# Mutating a Minibinder Against an MPN Domain Protein

The target was an MPN domain-containing protein from the Sphingomonadaceae, possibly a single domain of a longer chain. Its binding site spanned helices, strands and loops, mixing nonpolar side chains with charged groups and exposed backbone.

Target sequence: MPDDPVPILITDPHAVIRLLADLGDATLERATVLYLDPNWIYLGRLDFDGTSEQVAPPLRAIIAEALRLDAARLILAHNHPGGDPRPSAADLDYTRTLARVAEALDMMLADHLILAAGQVTSLFDVRLL

The starting design was a 63-residue minibinder that met this site with two helices.

Starting sequence: MTEEERLKAIFLRALGTFESLEAARKGAENVDPEAFAEAKRVMRATFFVWLNHVEEEAKRRGQ

Predicted structure:
């Protein structure tokens, strides 16, 4: 019998750090969506290239991949290469919109993470939304 | 018990509470919306505390 692959459980922060390591090192703004099943098992990801100012991935692309993977939960992450961990007003508006669209489709935006200066900030943990 | 194990246990309790309310909500039971939102907030907060601890330990070991 071949060994079964070990599932990646996103409720383990070591897994989150490993999956997002390359995003933290990026020199331009980029965004990543992590797709999860109902049991927090990693299903896949999409990566989006941003500009110096804007990280607004097409919602249609995010949702299409979610449906293709039969995802139940999403994590959005993006980096700020300049080192400022604070979200812009556009980041907050985008996050709120994605969360509402996900909820309407019976999915959950579990978190939005900003990676800046080697630190991770959660937009939901500090009540920025 | 290490500090990481303690933080994990706190998160897993919060996760269990959130998942119970989530299942009840999907089953069309009356779930107080504020209790659901609070359970979600606590689960996220406890995860983030654990995540930060892991990040800090990784940096300390790499130095």

Binder helix 1 lay near target Thr11, Trp40 and Arg73, while helix 2 covered target Pro13, Ile17 and the strand around Val120. Each mutant was made from the best design so far, called the current lead, and compared with it. All structures and binding effects described here were predicted by computation rather than measured in a laboratory.

## 1. Leucine 15 to histidine

Mutating binder leucine 15 to histidine made predicted affinity fall sharply. In helix 1, the leucine had rested against target Thr11 and Trp40. A polar ring may have suited that surface less well, but the mutant could not be placed reliably on the target, so its contacts were unknown. The starting design remained the current lead.

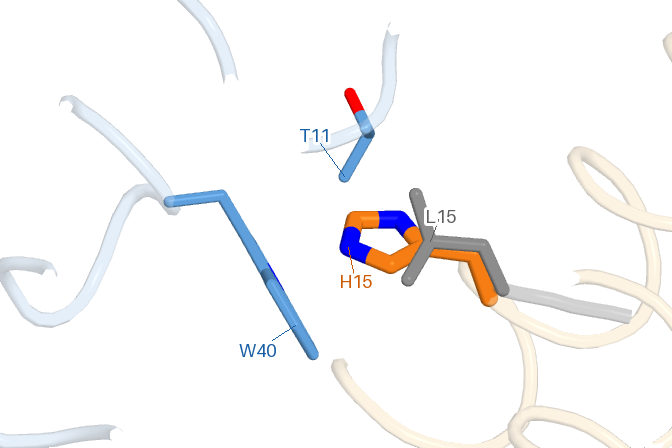
Binder leucine 15 (gray) to histidine (orange), with target Thr11 and Trp40 in blue. These views use one predicted model apiece and draw its polar contacts as dashes; the discussion ignores those that don't recur across predictions.

## 2. Glutamate 56 to arginine

With binder glutamate 56 changed to arginine, predicted affinity rose, and the mutant became the current lead. Neither side chain at this helix 2 position touched the target consistently. Elsewhere, binder Phe47 gained packing against target Asp12, and binder Leu51 against target Val16. However, binder Lys59 lost its hydrogen bond to the backbone of target Gly118, and binder Arg41 approached the similarly charged target Arg127. These mixed changes gave no clear explanation.

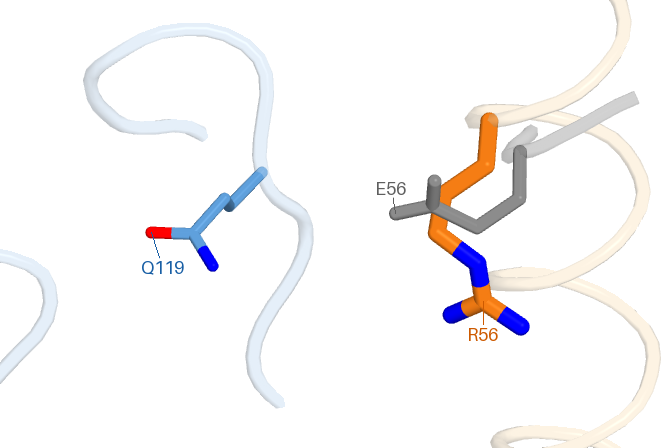
Binder glutamate 56 to arginine, with target Gln119.

## 3. Leucine 15 to histidine, alongside Arg56

Binder leucine 15 to histidine, now made in the design carrying Arg56, was inferior by the score and was discarded. The histidine kept the packing against target Thr11 and Trp40 and added a hydrogen bond to Trp40, while binder Glu19 gained a salt bridge with target Arg73. The new bonds perhaps failed to repay the cost of removing water from a polar side chain.

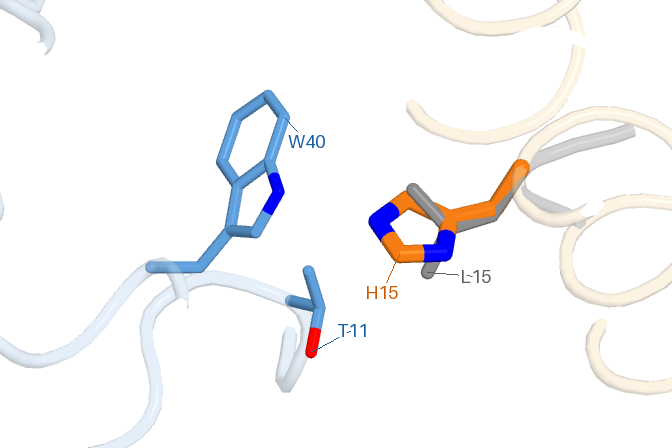
Binder leucine 15 to histidine, beside target Thr11 and Trp40.

## 4. Arginine 25 to lysine

Changing binder arginine 25 to lysine left predicted affinity about level, and the current lead stood. The arginine had formed a salt bridge from helix 1 to target Glu103, whereas the shorter lysine found no lasting partner. That bridge apparently contributed little, as is common when water competes for both charges.

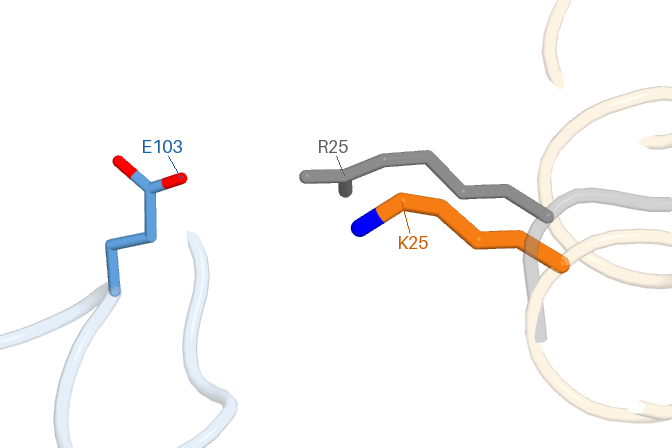
Binder arginine 25 to lysine, with target Glu103.

## 5. Glutamate 55 to alanine

Binder glutamate 55 to alanine was superior by the score and joined Arg56 in the current lead. The glutamate, in helix 2, had only grazed target Ile17 and Gly118, and the alanine merely brushed Ile17. No new contact explained the gain. Removing a charge near a nonpolar surface may have helped, as may alanine's strong preference for helices.

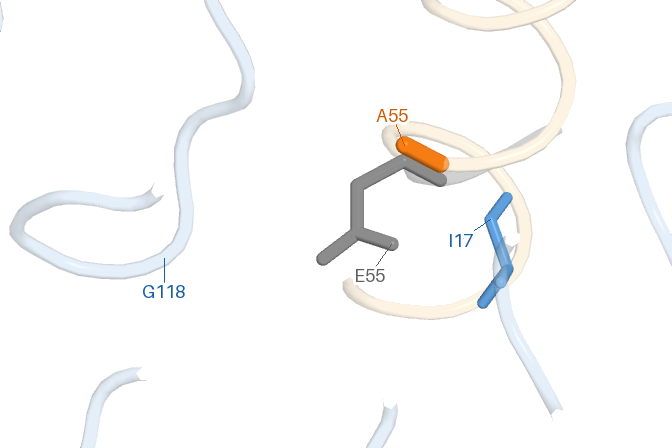
Binder glutamate 55 to alanine, with target Ile17 and Gly118.

## 6. Glutamate 22 to lysine

When binder glutamate 22 was mutated to lysine, predicted affinity fell steeply, so the glutamate stayed. Reversing this helix 1 charge removed the salt bridge with target Arg73. Binder Leu15 also lost contact with target Thr11, and binder Phe18 with target Trp40 and Met108. The bridge may therefore have helped to position the whole helix.

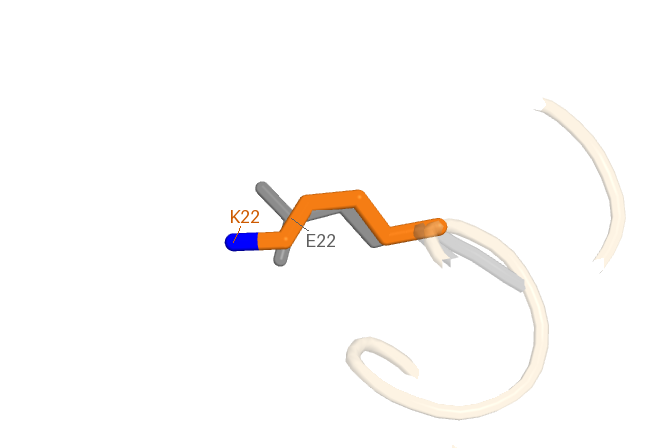
Binder glutamate 22 to lysine, with the old binder laid onto the new pose and no target residue close enough to draw.

## 7. Phenylalanine 48 to arginine

Binder phenylalanine 48 to arginine was roughly equivalent by the score and was not adopted. The ring, in helix 2, had covered target Val120, Thr121, Ser122 and Asp125. Arginine retained Thr121 and Asp125, forming a salt bridge with the latter, while binder Asn52 gained packing and a backbone hydrogen bond at target Val120. These gains seemed to offset the lost packing.

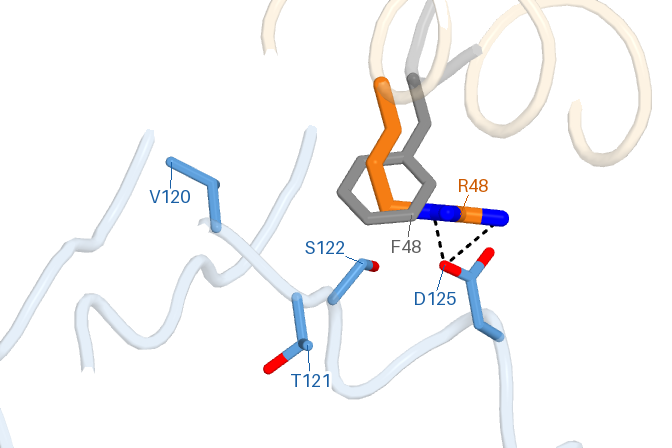
Binder phenylalanine 48 to arginine, with target Val120, Thr121, Ser122 and Asp125.

## 8. Leucine 51 to valine

Shortening binder leucine 51 to valine gave a mutant far inferior by the score, which was set aside. From helix 2, leucine had reached a nonpolar patch formed by target Pro13, Val16, Ile17 and Leu113. Valine touched only target Pro13 and Val120, and probably left the patch poorly filled.

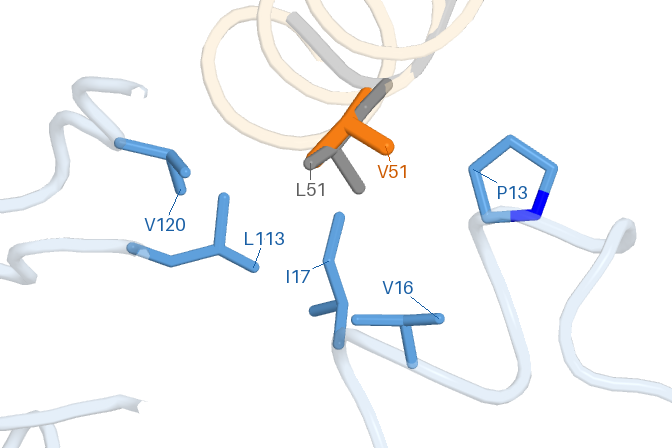
Binder leucine 51 to valine, with target Pro13, Val16, Ile17, Leu113 and Val120.

## 9. Phenylalanine 48 to tyrosine

After binder phenylalanine 48 was changed to tyrosine, predicted affinity held about steady, and the current lead was retained. Tyrosine preserved the ring's packing and added a hydrogen bond to the backbone of target Val120. That bond may simply have replaced one previously made with water.

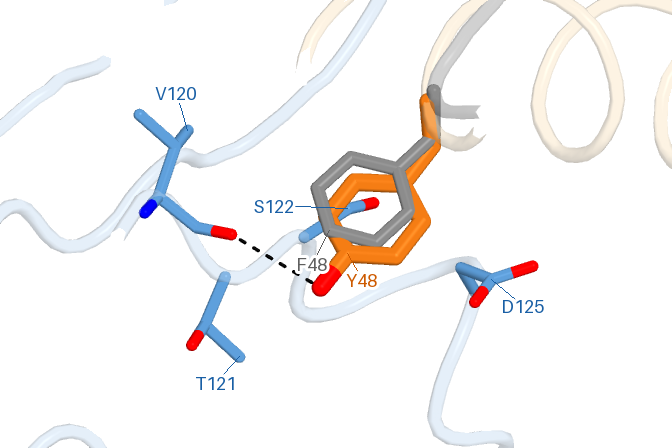
Binder phenylalanine 48 to tyrosine, with target Val120, Thr121, Ser122 and Asp125.

## 10. Leucine 51 to isoleucine

Binder leucine 51 to isoleucine caused a large fall in predicted affinity and was rejected. Isoleucine still met target Pro13, Val16 and Ile17, but exchanged Leu113 for Val120. Although binder Asn52 gained contacts with target Val120, binder Phe48 lost its packing there, and binder Phe47 separated from target Val16. Both isoleucine and valine branch next to the backbone, which suggested that shape mattered here as well as size.

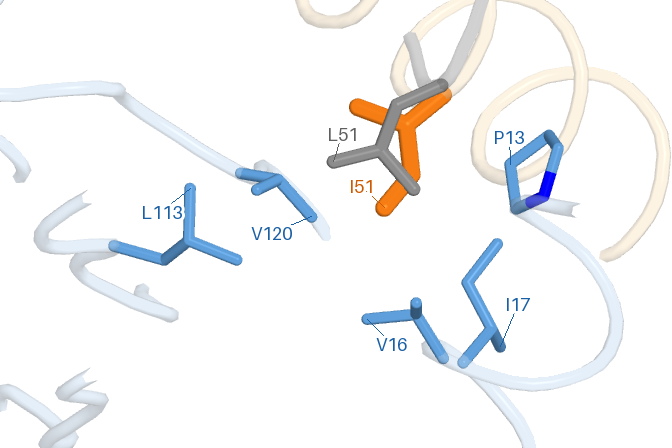
Binder leucine 51 to isoleucine, with target Pro13, Val16, Ile17, Leu113 and Val120.

## 11. Glutamate 22 to valine

The mutation of binder glutamate 22 to valine was greatly inferior by the score and was dropped. The salt bridge with target Arg73 disappeared, and binder Leu15, Phe18 and Phe47 lost contact with target Thr11, Trp40 and Val16, respectively. Because valine is uncharged, repulsion alone could not account for the losses at this position.

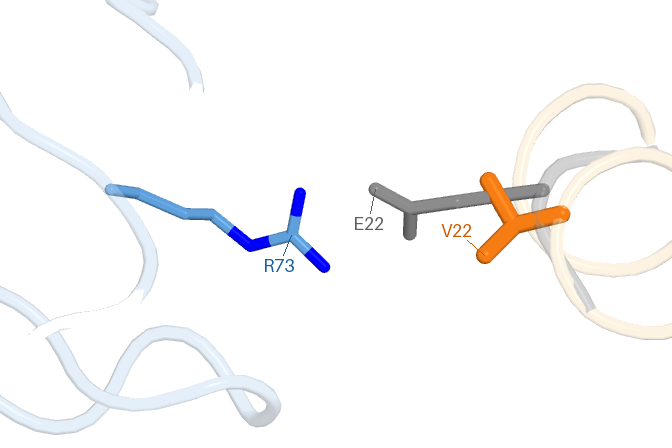
Binder glutamate 22 to valine, with target Arg73.

## 12. Lysine 40 to leucine

Mutating binder lysine 40 to leucine left predicted affinity essentially unchanged, so lysine was kept. The lysine, in helix 2, had lain against target Met108, which leucine only skimmed. This contact appeared to matter little.

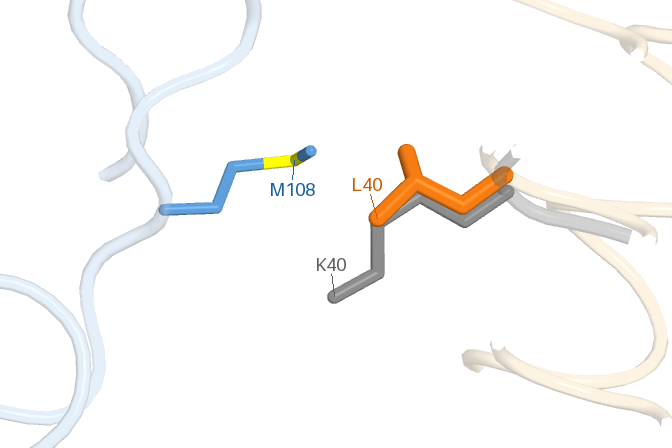
Binder lysine 40 to leucine, with target Met108.

## 13. Glutamate 22 to alanine

With binder glutamate 22 changed to alanine, predicted affinity fell heavily, and the current lead stood. The modelled complex was too uncertain for its contacts to be read. Still, alanine shared with lysine and valine an inability to form a salt bridge with target Arg73, the simplest explanation for all three outcomes.

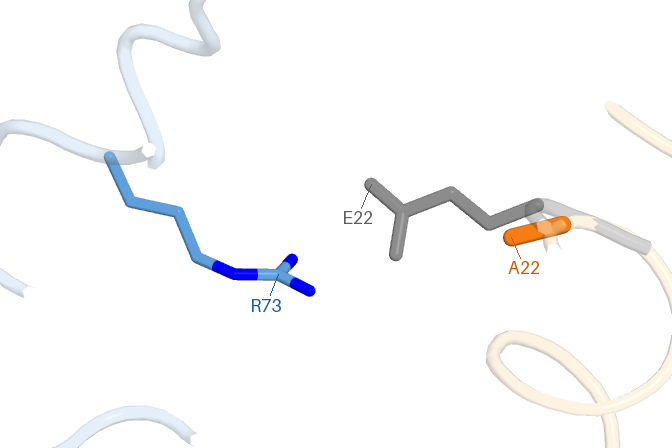
Binder glutamate 22 to alanine, with target Arg73.

## 14. Arginine 44 to phenylalanine

Binder arginine 44 to phenylalanine proved far inferior by the score and was not kept. From helix 2, arginine had hydrogen-bonded to the backbone of target Leu109 and Ala110 while leaning on target Phe124. Phenylalanine packed against Ala110 and Phe124, but its ring could not donate those bonds. Among other shifts, binder Phe18 lost contact with target Trp40. Nonpolar packing seemed a poor substitute for bonding to this loop's backbone.

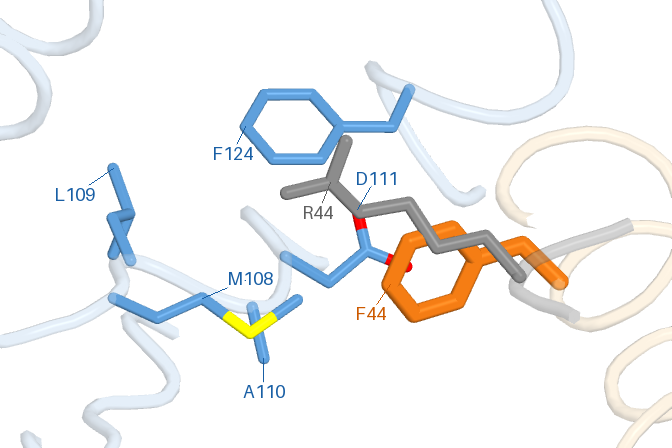
Binder arginine 44 to phenylalanine, with target Met108, Leu109, Ala110, Asp111 and Phe124.

## 15. Phenylalanine 11 to methionine

On changing binder phenylalanine 11 to methionine, predicted affinity fell, and phenylalanine was retained. Both side chains reached target Thr11 from helix 1, but in the mutant, binder Phe47 lost contact with target Val16. The rigid ring may have supported the surrounding interface better than flexible methionine did.

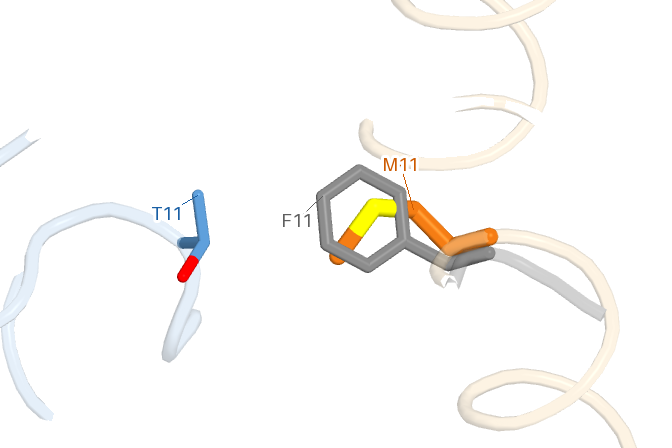
Binder phenylalanine 11 to methionine, with target Thr11.

## 16. Phenylalanine 48 to leucine

Binder phenylalanine 48 to leucine made predicted affinity rise, and the mutant became the current lead. Leucine kept the packing against target Val120, Thr121 and Ser122 but gave up Asp125. Binder Arg44 gained contact with target Asp111, and binder Asn52 packed against target Val120 and hydrogen-bonded to its backbone.

The Arg48 mutant had shown the same Asn52 contacts without a gain. Leucine perhaps did better because it admitted them while still covering the target strand, a combination that neither arginine nor tyrosine achieved.

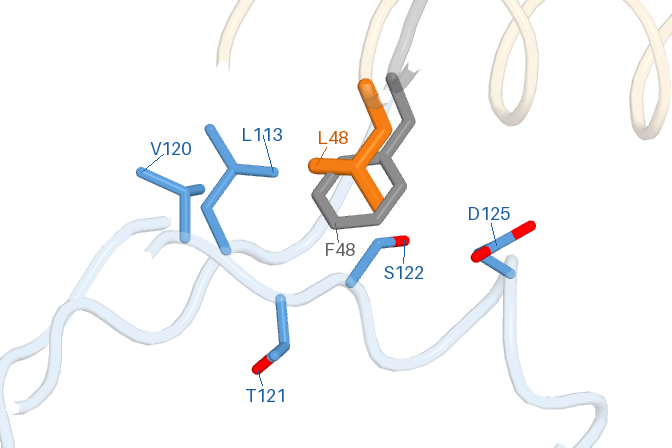
Binder phenylalanine 48 to leucine, with target Leu113, Val120, Thr121, Ser122 and Asp125.

## 17. Phenylalanine 47 to alanine

Changing binder phenylalanine 47 to alanine produced a mutant inferior by the score, and the current lead was kept. The ring had extended from helix 2 across target Thr11, Asp12, Pro13 and Val16. Alanine made no persistent contact, so lost packing was the likely cause.

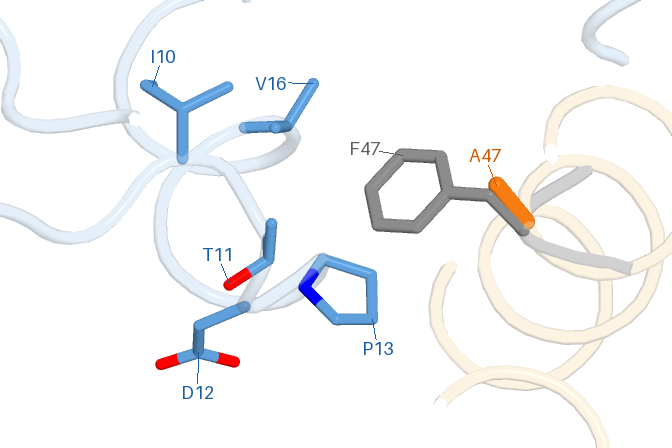
Binder phenylalanine 47 to alanine, with target Ile10, Thr11, Asp12, Pro13 and Val16.

## The final design and the target's preferences

The best design was mutant 16, which carried phenylalanine 48 to leucine, glutamate 55 to alanine and glutamate 56 to arginine. It was far superior to the starting design by the score, and its interface was predicted with confidence.

Final sequence: MTEEERLKAIFLRALGTFESLEAARKGAENVDPEAFAEAKRVMRATFLVWLNHVAREAKRRGQ

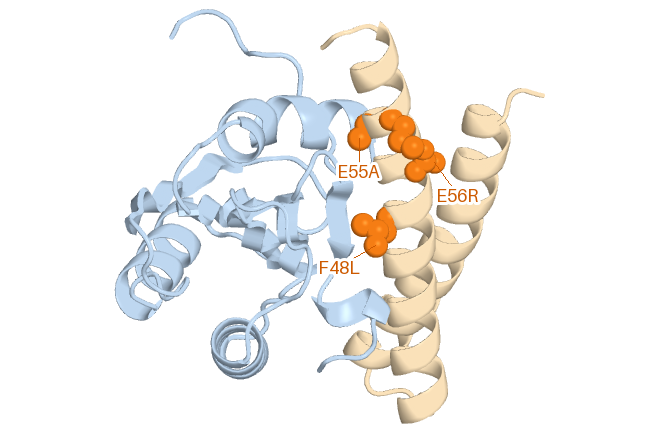
The final complex, with the target in pale blue, the binder in pale orange and the side chains that differ from the start as orange spheres.

On binder helix 1, the predictions favored negatively charged Glu22 opposite target Arg73, nonpolar Leu15 beside target Trp40, and aromatic Phe11 against target Thr11. On binder helix 2, they favored Arg44 as a hydrogen-bond donor to the target backbone, with bulky Phe47 and the particular shape of Leu51 on the patch around target Pro13 and Val16. Leucine was the best residue tried at binder position 48. Alanine at 55 and arginine at 56 were preferred to glutamate for uncertain reasons, while binder positions 25 and 40 each tolerated the mutation tried.

The predictions argued against removing the charge at binder position 22 or the hydrogen-bonding group at 44, branching next to the backbone at 51, placing histidine at 15, and giving up the ring at 11 or 47.